Researcher: The target is an MmcQ/YjbR family DNA-binding protein from a Gemmatimonadota bacterium.

Target sequence: MPPSALTHDDVRRLARAFPEVHEGAHMGHADLRVRDKIFASLPDDPAVVSMKIAPVNLDVLVRSDPETFRDVWGGRWVEVRLASVTRDTLRDLLEDAWRMTAPASLVNATRSDTPSVAATSERSLSH

Starting nanobody: QVQLQESGGGLVQAGGSLRLSCTYSGQNARYADLGWFRQAPGKERETVATILRIGGITQYADAVKGRFTISRDNAKDTVYLEMNSLKPEDTAVYYCASWQYIGGGRYEINWGQGTQVTVSS

Structure prediction before any mutation:
């Protein structure tokens, strides 16, 4: 069976697998939230969804597949075309947006381990 | 916290090949982006290759493009660096690293202990 395009209902179903996700509205558009903070937006155009992303990952995705991933929201949100994204990639993007947005206590409750001290972490490029 | 352990370093002649391995563990490890970094004596640590969890997308430093390949096997909790056509300038301690969201908008970065790669002429 050829895959059907993913829909906003598919986005909702995937996101609800994460703890404490609920739907809200912002500026007349549905959105998905954790602890009342928005991590994904469901605009009137049913062909796309937007979600929070780290800027470096956005840059990588846009360069790798500009027909699927677009930077149209100032580098902090990725716009994803549902007709061309895989379900696994969509799930992973939503999960990262949720993990970025949820409080550390909630993220740790789903994973259980003690995080390292964030003030001593350096992103990737130096010791 | 993600724990990282490198292996596979050693001495190799120029033009040769090596495969580095890094096992990663911890309950958040499957959410991590992963990468290989290196530090030659007297130089700053530099990025060699990265692999994103999302889409498995890879990036490489210019100096290693076409010679090195990063790959990830979540079933074995291992990230690899296949190094071909090695040059003496590839001599360095190679480090595995992970980074992932830990909530509240923060990244956590974890480093392995490093493995020495020495390329003789």
């Amino acid at each position: 069976m050829p895959p059907s395009a993913l829909t906003h209902d598919d986005v909702r179903r995937l996101a609800r697998a994460f703890p404490e996700v609920h739907e809200g509205a912002h500026m007349g558009h549905a959105d998905l939230r954790v602890r009342d903070k928005i991590f994904a937006s469901l605009p009137d155009d049913p062909a796309v969804v937007s979600m929070k992303i780290a800027p470096v990952n956005l840059d990588v995705l846009v360069r790798s597949d500009p027909e699927t991933f677009r930077d149209v929201w100032g580098g902090r949100w990725v716009e994803v075309r549902l007709a061309s994204v895989t379900r696994d990639t969509l799930r992973d993007l939503l999960e990262d947006a949720w993990r970025m947005t949820a409080p550390a206590s909630l993220v740790n409750a789903t994973r259980s381990d003690t995080p390292s001290v964030a003030a001593t972490s350096e992103r990737s490029l130096s010791h | 916290q993600v724990q990282l352990q490198e292996s596979g370093g050693g001495l190799v002649q120029a033009g040769g090949s090596l495969r580095l391995s890094c096992t990663y563990s911890g309950q958040n490890a499957r959410y991590a982006d992963l990468g290989w970094f290196r530090q030659a004596p007297g130089k700053e640590r530099e990025t060699v290759a990265t692999i994103l969890r999302i889409g498995g997308i890879t990036q490489y430093a210019d100096a290693v493009k076409g010679r090195f390949t990063i790959s990830r096997d979540n079933a074995k909790d291992t990230v690899y660096l296949e190094m071909n056509s090695l040059k003496p300038e590839d001599t360095a301690v190679y480090y595995c690293a992970s980074w992932q969201y830990i909530g509240g908008g923060r990244y956590e970065i974890n480093w392995g202990q490093g493995t020495q790669v020495t390329v003789s002429s």

How does the binder sit?

Modeller: Mostly against helices. Its CDR2 covers target N57, V60 and L61 and the acidic D92 and D96, CDR1 meets target E95 and R99, and CDR3 glycines pair with the target backbone. Every structure and binding effect here is predicted, not measured.

Researcher: Binder Y101 lies against target A54, R99 and M100, hydrogen-bonding to A54's backbone. What does Y101F do?

Modeller: It is computed to be neutral, so the parent stays. F101 still touches target A54 and M100, and the lost hydroxyl bond seems dispensable.

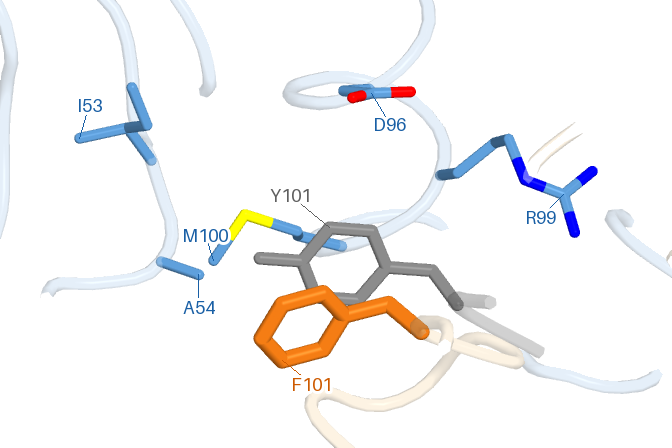
Y101F beside target A54, R99 and M100, with the old side chain gray, the new one orange and target residues blue. These views use one predicted model apiece and draw its polar contacts as dashes; the discussion ignores those that don't recur across predictions.

Researcher: And I109K, where the isoleucine has no stable contact?

Modeller: Predicted binding is unchanged. The lysine finds no partner either.

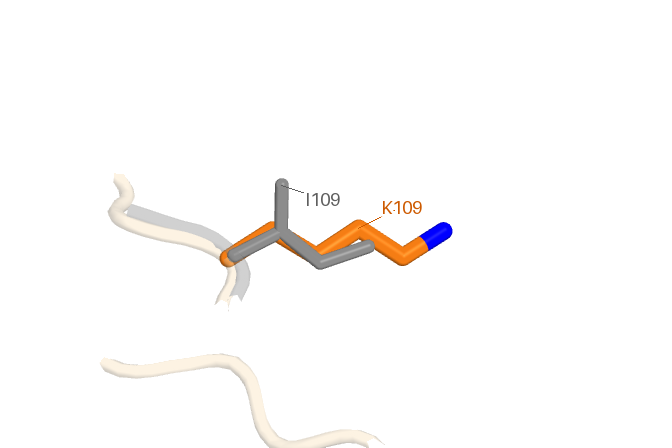
I109K, with no target residue near enough to draw.

Researcher: Binder N28 hydrogen-bonds to target R99. What about N28Q?

Modeller: The computed effect is neutral. The longer amide keeps that bond and reaches target R111, while binder I54 leaves target D96.

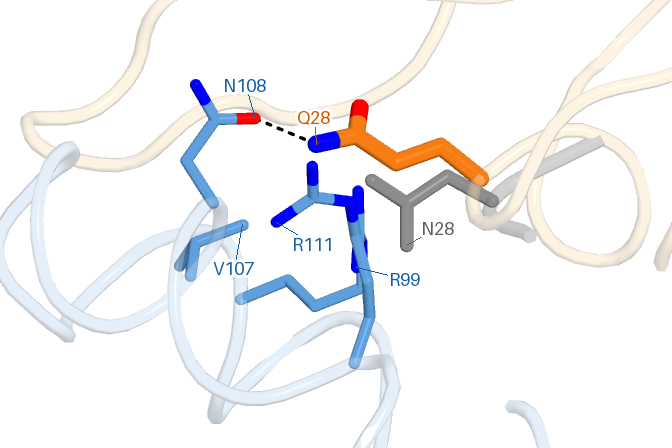
N28Q near target R99 and R111.

Researcher: Suppose N28W replaces that amide, alongside R106H, where the arginine grazes target A104?

Modeller: This mutant is computed to match the parent. W28 trades the bond for contact with target V107, N108 and S112, perhaps an even exchange. H106 brushes target M100.

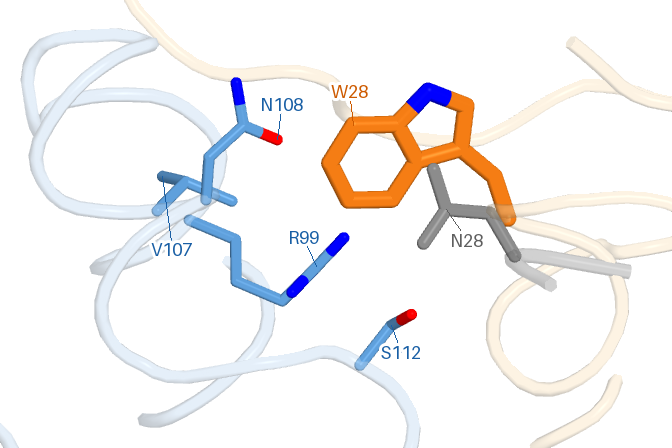
N28W with target R99, V107, N108 and S112.

Researcher: Binder R30 has no lasting partner, and G103 bonds backbone to backbone with target R99. How does R30L with G103H fare?

Modeller: The pair is computed to be unfavorable. No reliable pose emerges, so contacts cannot explain why.

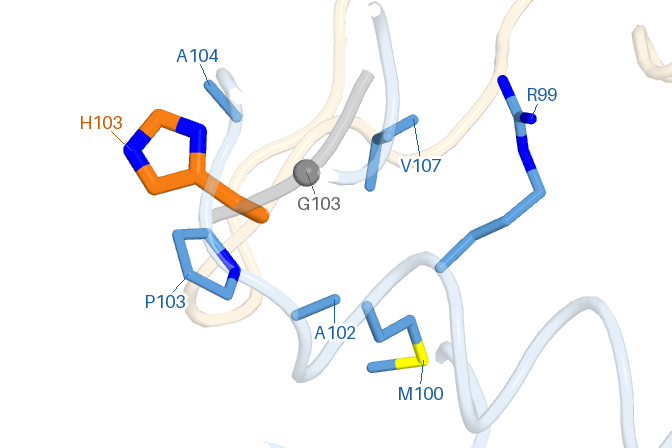
G103H near target R99, M100 and A102.

Researcher: Binder Y31 touches target E95 and R99, and I54 touches target D92, L93 and D96. What of Y31L with I54Y?

Modeller: Together they are computed to be strongly favorable, and this becomes the parent. In a shifted pose, Y54 adds hydrogen bonds to target N57 and D96 and reaches L61. Binder L31 meets target S112, and binder R53 gains a salt bridge to target E95. Tyrosine plausibly suits this partly greasy, partly polar patch, though neither mutation is isolated.

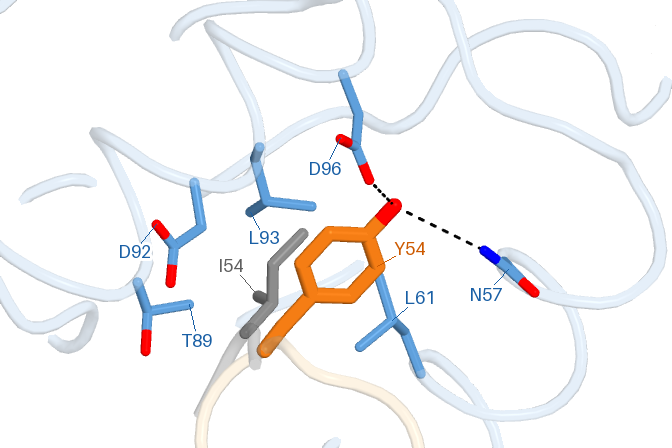
I54Y among target N57, L61, L93 and D96.

Researcher: What about G103L alone, at the glycine paired with target R99?

Modeller: It is computed to be unfavorable. Leucine touches target A104, but the pose moves and both binder 103 and G104 lose their backbone bonds. This turn may need glycine's flexibility, which also fits the G103H mutant.

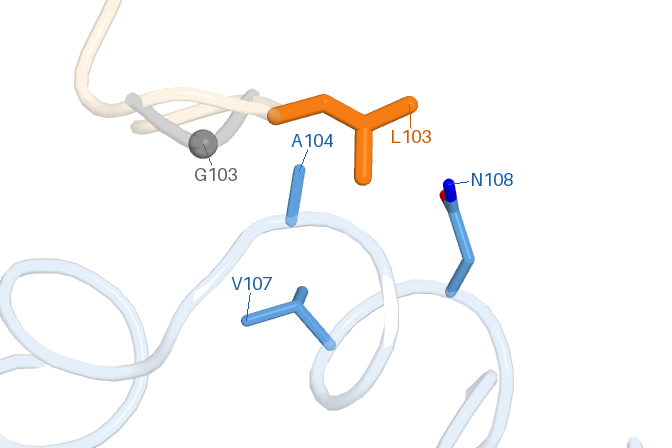
G103L beside target A104, V107 and N108.

Researcher: Binder Y101 now hydrogen-bonds to target A54 and N57, and G104 to target A102. And Y101W with G104Y?

Modeller: That combination is computed to be unfavorable. Y104 bonds to the backbone of target M100 and A102, but W101 loses both tyrosine bonds. The added bulk may force the accompanying pose shift.

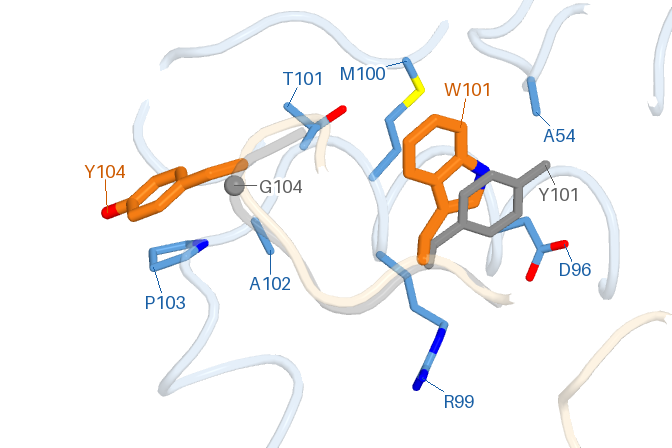
Y101W and G104Y with target A54, M100, A102 and P103.

Researcher: What if that same Y101 takes Y101E, while L31Y replaces the leucine touching target S112?

Modeller: Computed to be favorable, both mutations carry forward. The pose adjusts, Y31 regains target E95 and R99, and E101 lies against target D96, R99 and M100. Binder N28 recovers its bond, and binder I57 meets target L61 and F69. The gain may come from this overall reseating.

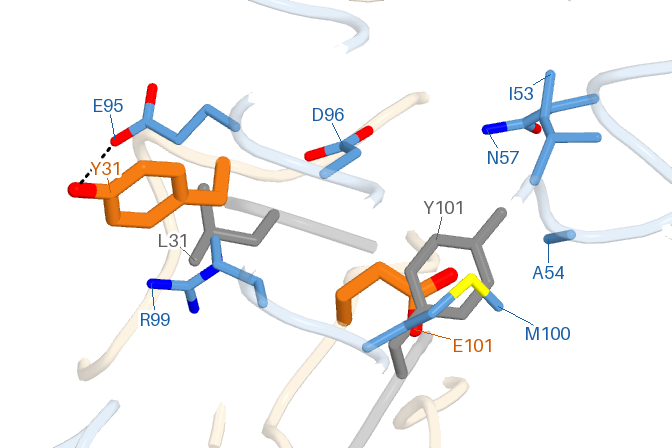
Y101E and L31Y near target E95, D96, R99 and M100.

Researcher: With those contacts in place for binder Y31 and I57, how does Y31R with I57P do?

Modeller: It is computed to be strongly unfavorable. R31 forms a salt bridge with target E95 but sits near positive R99, and binder R53 loses its own bridge to E95. P57 keeps only target L61. Repulsion or proline's rigidity could be responsible.

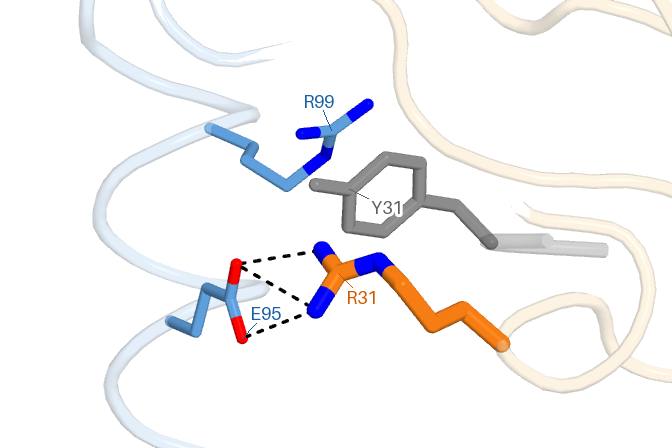
Y31R beside target E95 and R99.

Researcher: Binder Y54 bonds to target N57 amid broad packing, and I109 now touches target L125. What about Y54I with I109V?

Modeller: The computed effect is strongly unfavorable. I54 loses target N57, L61 and D96, and V109 holds no stable contact. Losing the ring and hydroxyl is the likelier cause.

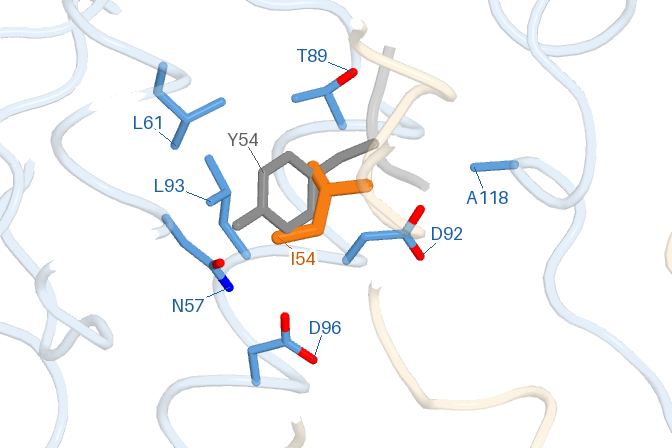
Y54I among target N57, L61, D92 and D96.

Researcher: Binder Y31 hydrogen-bonds to target E95, while I102 skims target R99, A104 and V107. And Y31F with I102T?

Modeller: They are computed to be neutral. F31 still rests on target E95 and R99, suggesting the hydroxyl is optional, and T102 stays peripheral.

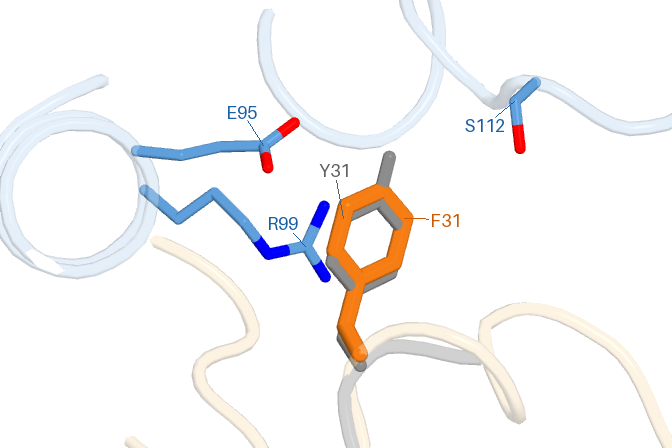
Y31F with target E95, R99 and S112.

Researcher: Binder R53 forms salt bridges with target D92, E95 and D96. What does R53Y do?

Modeller: This single mutation is computed to be strongly unfavorable, leaving no trustworthy pose. The acidic cluster probably needs a positive partner.

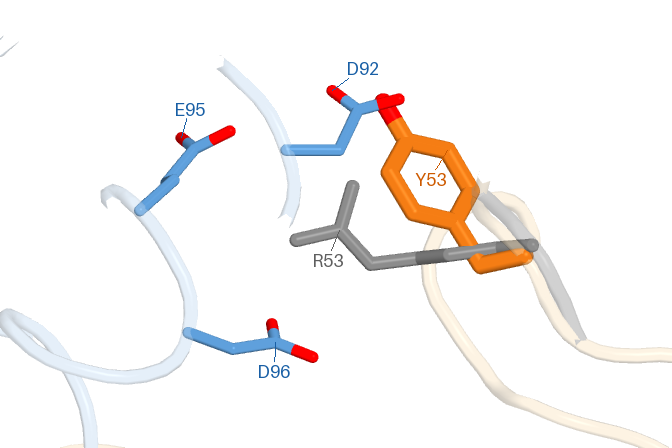
R53Y overlaid on the parent's pose, near target D92, E95 and D96.

Researcher: Binder G26 has no regular contact, and W99 hydrogen-bonds to target N57. How about G26Y with W99Q?

Modeller: The mutant is computed to be strongly unfavorable and cannot be placed with confidence. Tryptophan may brace the interface, or glycine may shape CDR1, but their effects are not separable.

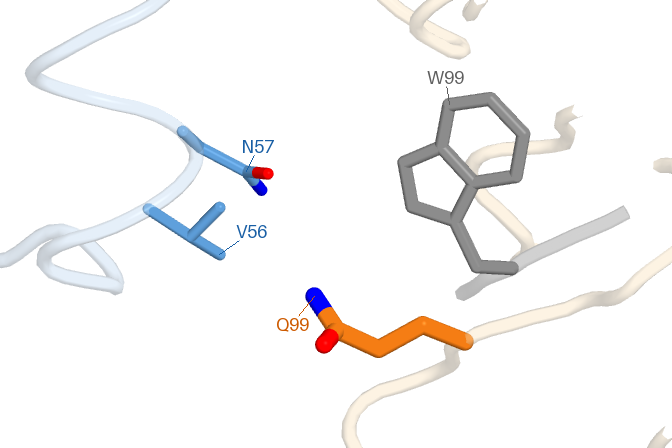
W99Q beside target V56 and N57.

Researcher: Return to binder Y31, on target E95 and R99, and the lightly touching I102. What of Y31F with I102V?

Modeller: No real change is computed. F31 keeps both neighbors and adds target S112, V102 remains marginal, and binder Y107 meets target V56. These additions apparently matter little.

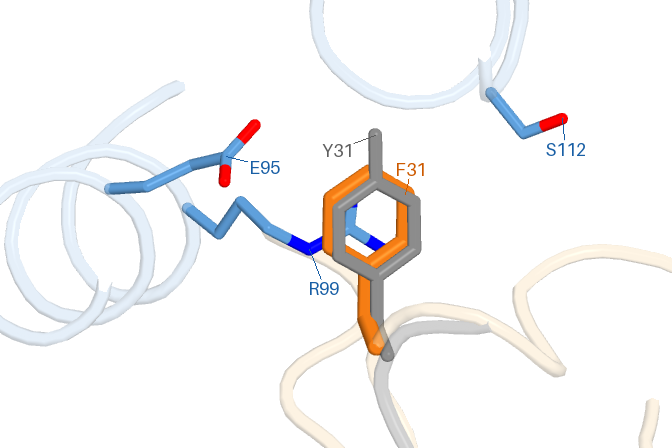
Y31F near target E95, R99 and S112.

Researcher: And Y31W at that site, with G105Y at the glycine bonded to target M100's backbone?

Modeller: Together these are computed to be strongly unfavorable, with no dependable pose. Either larger residue might crowd the interface.

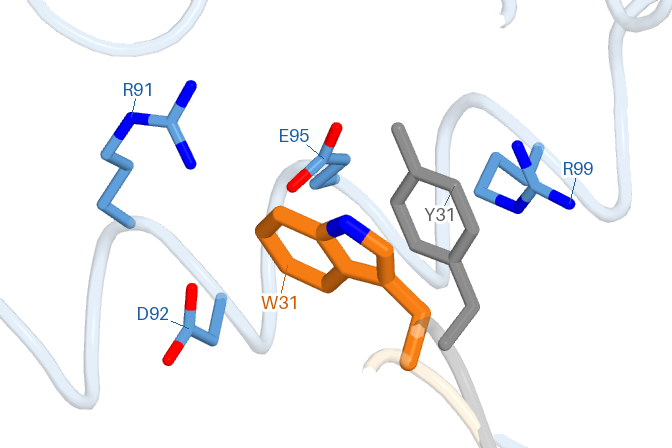
Y31W overlaid on the parent's pose, beside target E95 and R99.

Researcher: Binder D33 hydrogen-bonds to target N57 and lies near target D96. What does D33N do?

Modeller: It is computed to be favorable and becomes the parent. N33 only grazes target N57, binder R53 packs against target D96, and binder Y31 loses its hydrogen bond. Removing repulsion between the two aspartates probably outweighs the lost bonds.

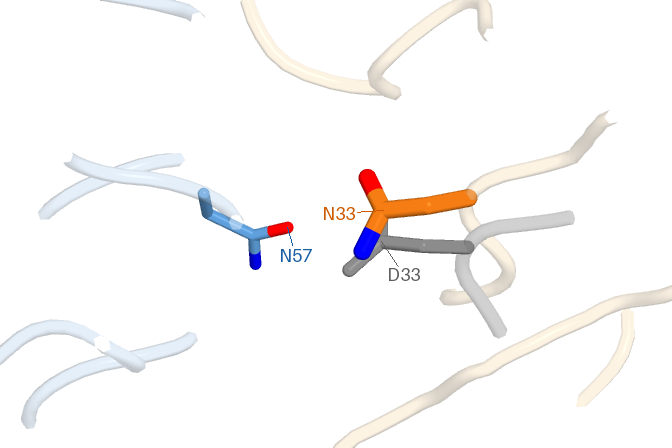
D33N beside target N57.

Researcher: Binder Y54 now bonds to target N57 and D96, while I109 has no steady partner. What about Y54I with I109T?

Modeller: That pair is computed to be strongly unfavorable. I54 loses both bonds and its contact with target L61, and T109 stays unengaged. Since I109K is neutral in the starting design, the missing tyrosine is the likely cause.

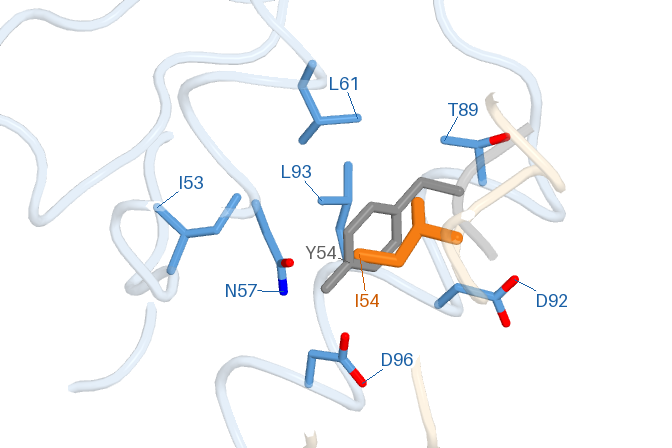
Y54I among target N57, L61, L93 and D96.

Researcher: Which design is best overall?

Modeller: The one carrying D33N, I54Y and Y101E, with Y31 restored. Its interface is confidently modelled, and its predicted binding is far better than the starting design's.

Final sequence: QVQLQESGGGLVQAGGSLRLSCTYSGQNARYANLGWFRQAPGKERETVATILRYGGITQYADAVKGRFTISRDNAKDTVYLEMNSLKPEDTAVYYCASWQEIGGGRYEINWGQGTQVTVSS

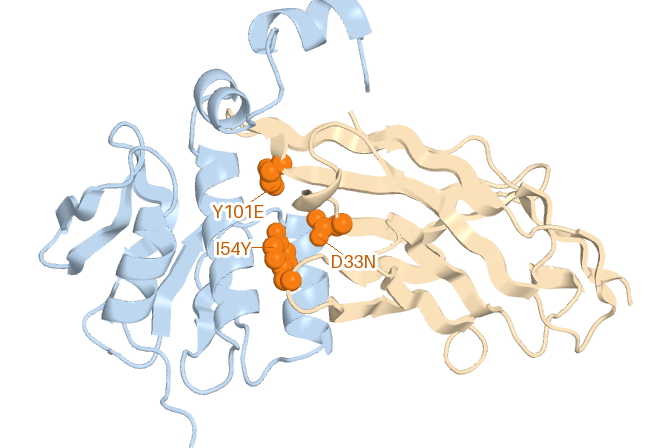
The final complex, with the target pale blue, the binder pale orange and the side chains changed from the start as orange spheres.

Researcher: So what does this target want from a binder?

Modeller: The predictions favor arginine at binder 53 against target D92, E95 and D96, and a neutral amide at binder 33. At binder 54 they favor tyrosine, which packs against target L61 and L93 while bonding to N57 and D96. Tyrosine or phenylalanine suits binder 31, and glycines at binder 103 to 105 allow close backbone pairing. Binder I57 and W99 look worth keeping, though that evidence comes from paired mutations, whereas binder 28 and 102 tolerate the changes tried. The predictions argue against removing the charge at 53, returning to isoleucine at 54, leaving an acid at 33 or putting bulk into the glycine turn.